# Fitting an antibody to a basic patch on PhoB

An arginine in a loop just ahead of a helix marks this site on PhoB, an OmpR-family phosphate regulon response regulator from an unclassified *Bradyrhizobium*. The binder is an antibody Fv, numbered sequentially along each chain. Every structure and outcome here is computed, not measured in a lab.

Target: MEVPKNQASKQLSDGDEQSNSARVACSRDHLEFLDVVMDVRTQRVSRSGRPIKMRPVEFRLLQYFLEHPQQVFSRAELLSSIWGQHLHVVSRTVDVHVGRLRKALNKNGQPNCIRTVHSRGYSLDAQD

Starting Fv: VH: EVTLKESGPALVKPTQTLTLTCTFSGFSLSTSDGFVGWIRQPPGKALEWLANIDSNDRKEYNPSLKNRLTISKDTSKNQVVLTMTNMDPVDTATYYCARDEFKGLDVWGQGTMVTVSS VL: DIQMTQSPSSLSASVGDRVTITCLASEDIPYGLAWYQQKPGKAPKLLIYRADILESGVPSRFSGSGSGTDYTLTISSLQPEDFATYYCQQDFSNIWTFGGGTKVEIK

Each design is built on and compared with the best so far, called the reference.

## The central loops and their neighbors

The first design combines heavy-chain Phe102→Gly / light-chain Phe92→Leu. Phe102 rests against target Met54 and Arg55, and Phe92 against target Pro56, Val57 and Arg60. This variant is predicted to be far less able to bind. No reliable pose emerges; lost aromatic surface is a plausible cause, though neither swap is isolated.

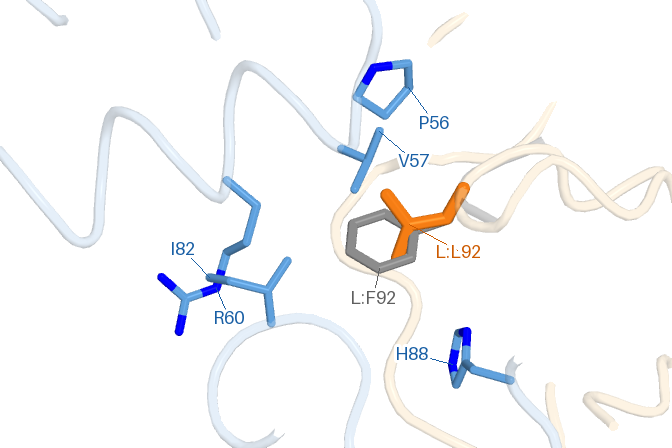
Light-chain Phe92→Leu overlaid on the reference pose, with the old side chain gray, the new orange, and target residues including Pro56, Val57 and Arg60 blue. Each close-up shows one of several predicted models, with close polar atoms joined by dashes; the discussion ignores those that don't recur across predictions.

Next comes heavy-chain Asp54→Gly / light-chain Gly32→Ser. Asp54 forms a salt bridge with target Arg100, while Gly32 grazes target Pro56. With these in place, modeled engagement is much worse than the reference's. The pose is uncertain, but removing the acid or crowding the proline could be responsible.

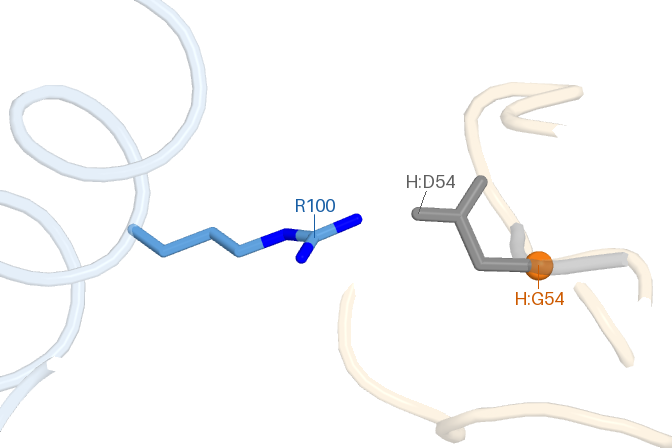
Heavy-chain Asp54→Gly overlaid beside target Arg100.

Heavy-chain Arg58→Tyr / light-chain Tyr31→Gly replaces an arginine lying against target Val96 and the like-charged Arg92, and a tyrosine touching target Gln43. Modeling suggests a large loss of affinity. Without a trustworthy pose, added bulk and lost packing both remain suspects.

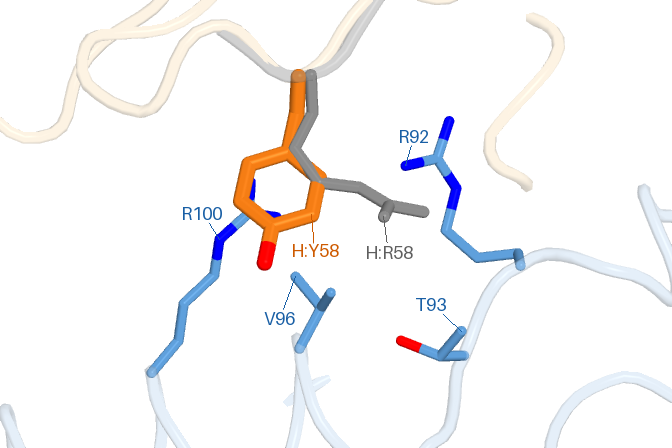
Heavy-chain Arg58→Tyr overlaid near target Arg92, Val96 and Arg100.

Light-chain Asn94→Ser shortens a side chain that hydrogen-bonds to target His97. The swap leaves a far weaker predicted binder. The Fv cannot be placed reliably; serine may lack the reach or shape of the amide.

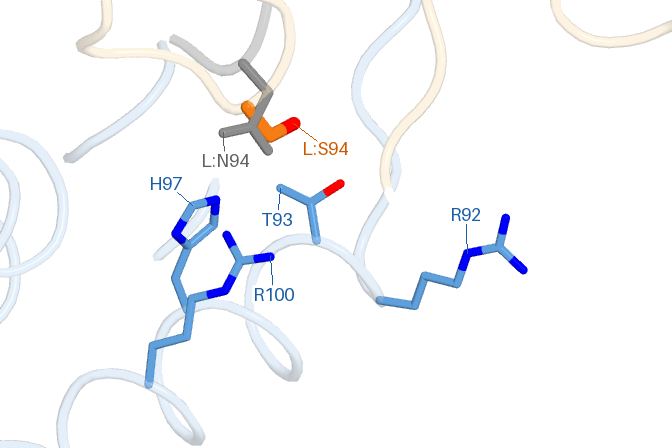
Light-chain Asn94→Ser near target Arg92, Thr93 and His97.

Heavy-chain Asp100→Tyr / light-chain Asn94→Thr changes that same His97 partner, plus an aspartate holding target Arg55 through a salt bridge and a backbone hydrogen bond. The variant is expected to be much less able to bind. No convincing pose results, and losing either polar partner might explain it.

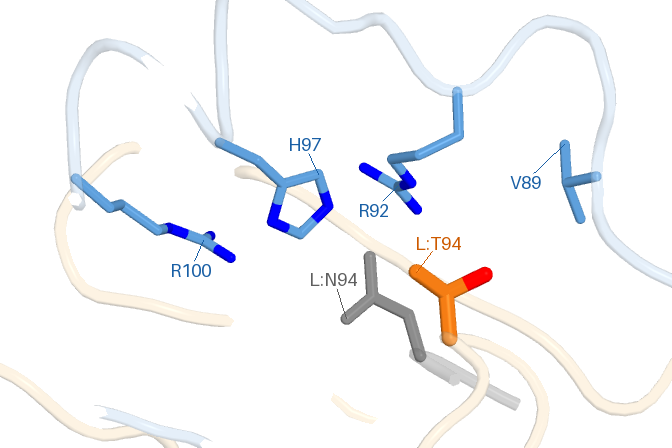
Light-chain Asn94→Thr overlaid near target Arg92 and His97.

## The flanking loops

Heavy-chain Gly34→Val adds a side chain where the binder only brushes target Arg55. With valine in place, predicted engagement improves, and this becomes the reference. Valine still hardly touches Arg55, while the heavy-chain Asp33 salt bridge to target Lys103 and the light-chain Asn94 bond to target His97 disappear. The contacts do not explain the gain.

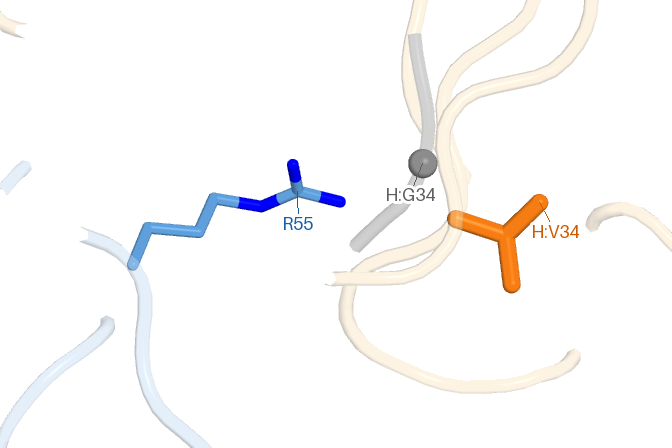
Heavy-chain Gly34→Val beside target Arg55.

Now take heavy-chain Arg58→Asn / light-chain Ile53→Lys. Here Arg58 touches target Val96 and sits near target Arg100; Ile53 has no steady partner. Modeling suggests a gain in affinity, so both swaps carry forward. Asn58 keeps the Val96 contact, light-chain Lys53 hydrogen-bonds to the target Thr42 backbone, and heavy-chain Asp33 gains a salt bridge to target Arg55. Reduced repulsion, the new bonds, or both may help.

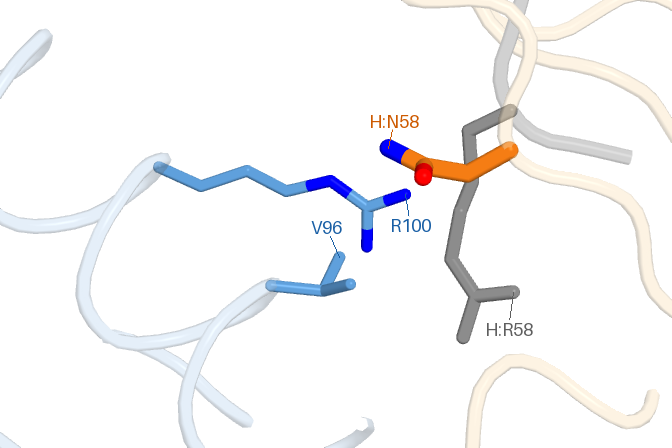
Heavy-chain Arg58→Asn near target Val96 and Arg100.

Heavy-chain Asn58→Trp / light-chain Gly32→Phe puts rings where small residues meet target Val96 and skim target Pro56, respectively. The pair leaves a much weaker binder in the prediction. There is no dependable pose, but crowding at either spot seems plausible.

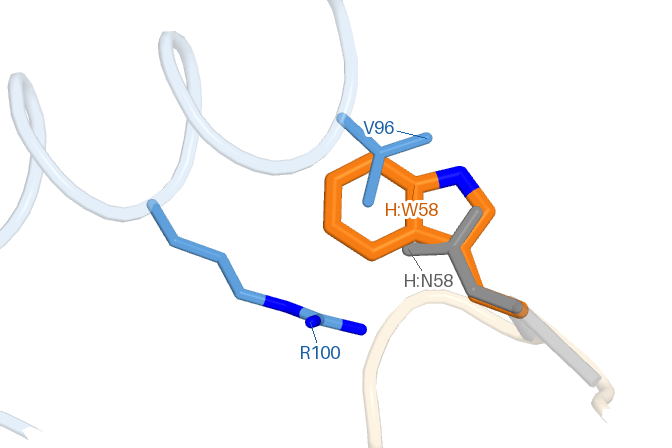
Heavy-chain Asn58→Trp overlaid near target Val96 and Arg100.

Heavy-chain Asn58→Asp alone adds negative charge at the contact with target Val96. This variant is predicted to be less able to bind. Asp58 gains a salt bridge to target Arg100, but heavy-chain Asp33 loses its bridge to target Arg55, and light-chain Arg50 loses a backbone hydrogen bond with target Gln43. The new charge pair may cost more elsewhere than it returns.

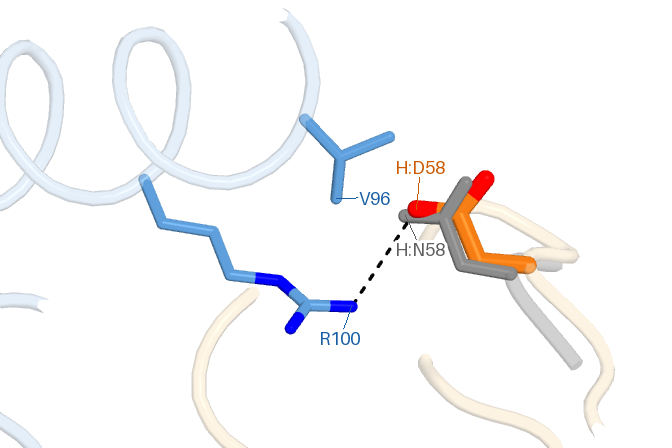
Heavy-chain Asn58→Asp near target Val96 and Arg100.

## Along target Lys53 to Arg60

In heavy-chain Phe102→Trp / light-chain Pro30→Tyr, the outgoing phenylalanine covers target Lys53, Met54 and Arg55, while the proline scarcely reaches target Pro56 and Arg60. With both swaps, the target is engaged better in the model, making this the reference. Trp102 rests only on target Lys53, Tyr30 lies against Arg60, and heavy-chain Glu101 gains a backbone hydrogen bond with Arg55. Rings suit the long side chains of lysine and arginine, so either swap could contribute.

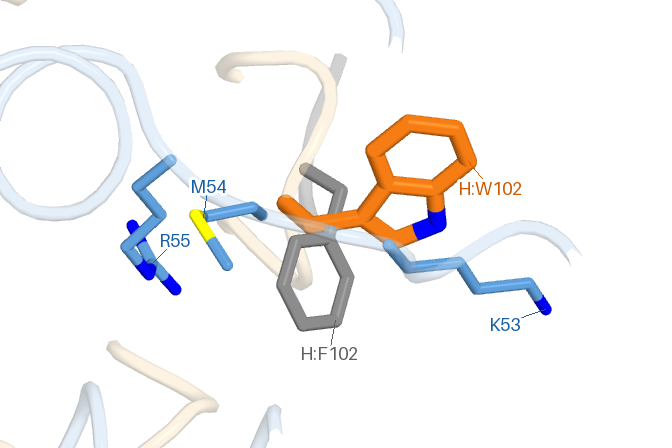
Heavy-chain Phe102→Trp beside target Lys53, Met54 and Arg55.

Heavy-chain Trp102→Ile / light-chain Tyr30→Phe revisits those contacts with target Lys53 and Arg60. Modeling suggests affinity is about unchanged, and the reference stays. Ile102 spans target Lys53 through Arg55 and Phe30 keeps Arg60, though the heavy-chain Glu101 bond goes. Apparently neither the indole nor the tyrosine hydroxyl is essential.

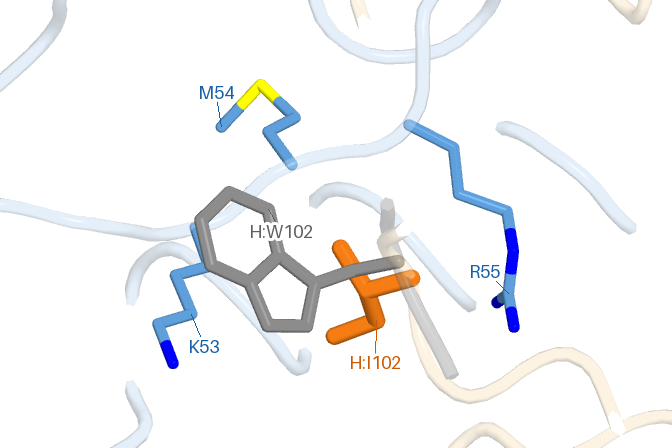
Heavy-chain Trp102→Ile beside target Lys53, Met54 and Arg55.

## Facing target His97 to Lys103

Heavy-chain Ser30→Ala / Asp54→Pro changes a serine with no consistent contact and the acid paired with target Arg100. The result is a far weaker predicted binder, with no settled pose. Both designs lacking Asp54 fare badly, which suggests its salt bridge matters, although neither isolates it and proline could also distort the loop.

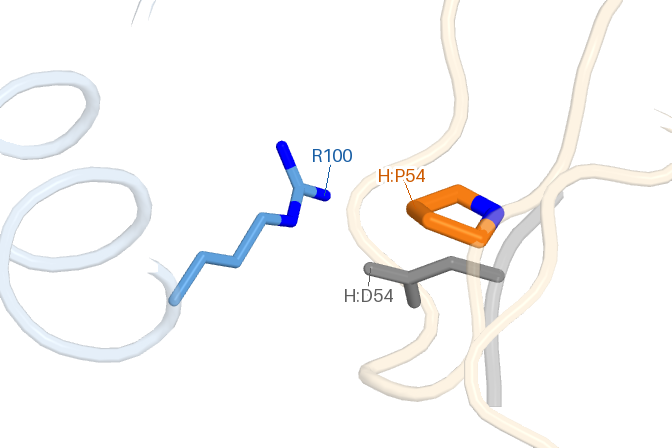
Heavy-chain Asp54→Pro overlaid beside target Arg100.

Heavy-chain Ser32→Glu / Asp33→Tyr replaces a serine grazing target Arg100 and Lys103 and an aspartate making a backbone hydrogen bond with target Arg55. The variant is expected to bind less well. Glu32 finds no steady partner, and Tyr33 leans on Lys103. Heavy-chain Asp100 and Glu101 lose their backbone bonds with Arg55, and light-chain Asn94 its bond to target His97, suggesting a wider disturbance.

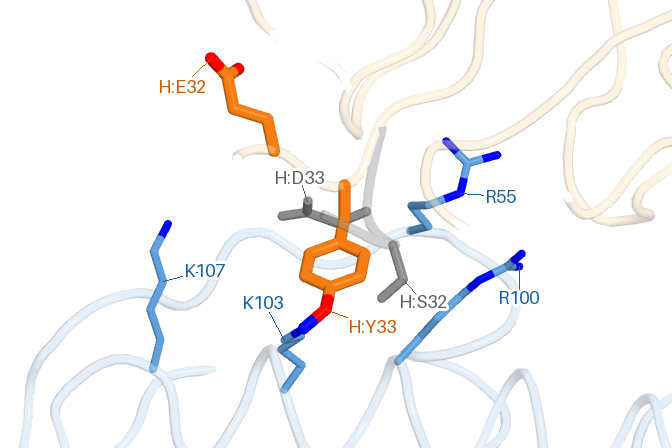
Heavy-chain Ser32→Glu / Asp33→Tyr near target Arg55, Arg100 and Lys103.

Heavy-chain Asp33→Gln / light-chain Asn94→Gln lengthens hydrogen-bond partners of target Arg55 and His97, respectively. With these in place, computed engagement is worse than the reference's. The glutamines merely rest against target Lys103 and His97, and heavy-chain Asp100 and Glu101 again lose their backbone bonds with Arg55. Asp33 may help organize that network, though it is never swapped alone.

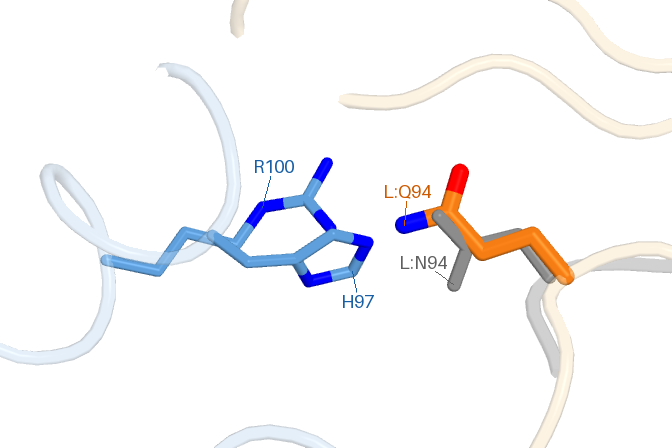
Light-chain Asn94→Gln near target His97 and Arg100.

## The strand at target Gln43

Light-chain Arg50→Trp / Lys53→Ser alters two basic residues. Arg50 hydrogen-bonds to target Gln43 and the Met54 backbone and touches Pro56 and Phe59; the lysine bonds to the target Thr42 backbone and lies against the like-charged Arg44. The pair leaves a far weaker modeled binder. Trp50 contacts target Gln43, Arg55, Pro56 and Phe59, while Ser53 has no steady partner. Packing apparently cannot replace the lost hydrogen bonds.

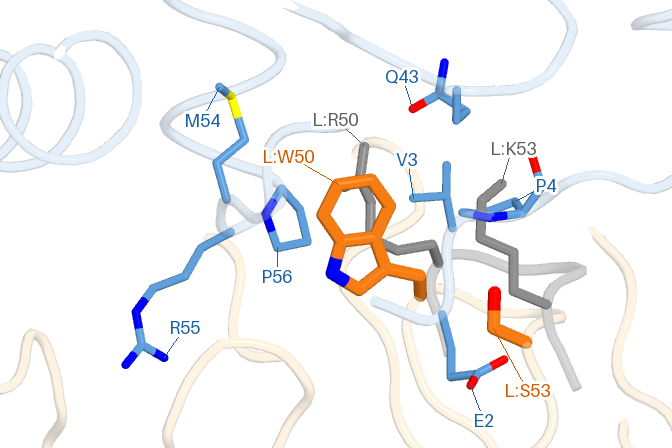
Light-chain Arg50→Trp / Lys53→Ser near target Gln43, Met54, Arg55 and Pro56.

## The whole interface

The best design carries heavy-chain Gly34→Val / Arg58→Asn / Phe102→Trp and light-chain Pro30→Tyr / Ile53→Lys. It is predicted to bind far better than the start, with a confidently modeled interface.

Final Fv: VH: EVTLKESGPALVKPTQTLTLTCTFSGFSLSTSDVFVGWIRQPPGKALEWLANIDSNDNKEYNPSLKNRLTISKDTSKNQVVLTMTNMDPVDTATYYCARDEWKGLDVWGQGTMVTVSS VL: DIQMTQSPSSLSASVGDRVTITCLASEDIYYGLAWYQQKPGKAPKLLIYRADKLESGVPSRFSGSGSGTDYTLTISSLQPEDFATYYCQQDFSNIWTFGGGTKVEIK

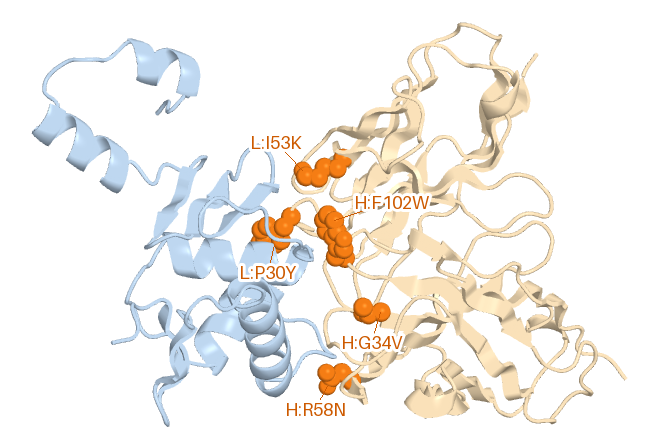
The final complex, with the target pale blue, the binder pale orange and side chains that differ from the start as orange spheres.

On the heavy chain, the predictions favor aspartates at 33 and 100 for target Arg55, and at 54 for target Arg100. They also favor valine at 34, neutral asparagine at 58 and a sizable hydrophobic residue at 102.

On the light chain, they favor aromatics at 30 and 92 near target Arg60, asparagine at 94 facing target His97, and Arg50 and Lys53 reaching the target backbone. Many of these preferences rest on paired swaps.

They argue against stripping contact rings down to glycine, adding bulk at heavy-chain 58 or light-chain 32, and assuming that another acid must help just because the site is basic.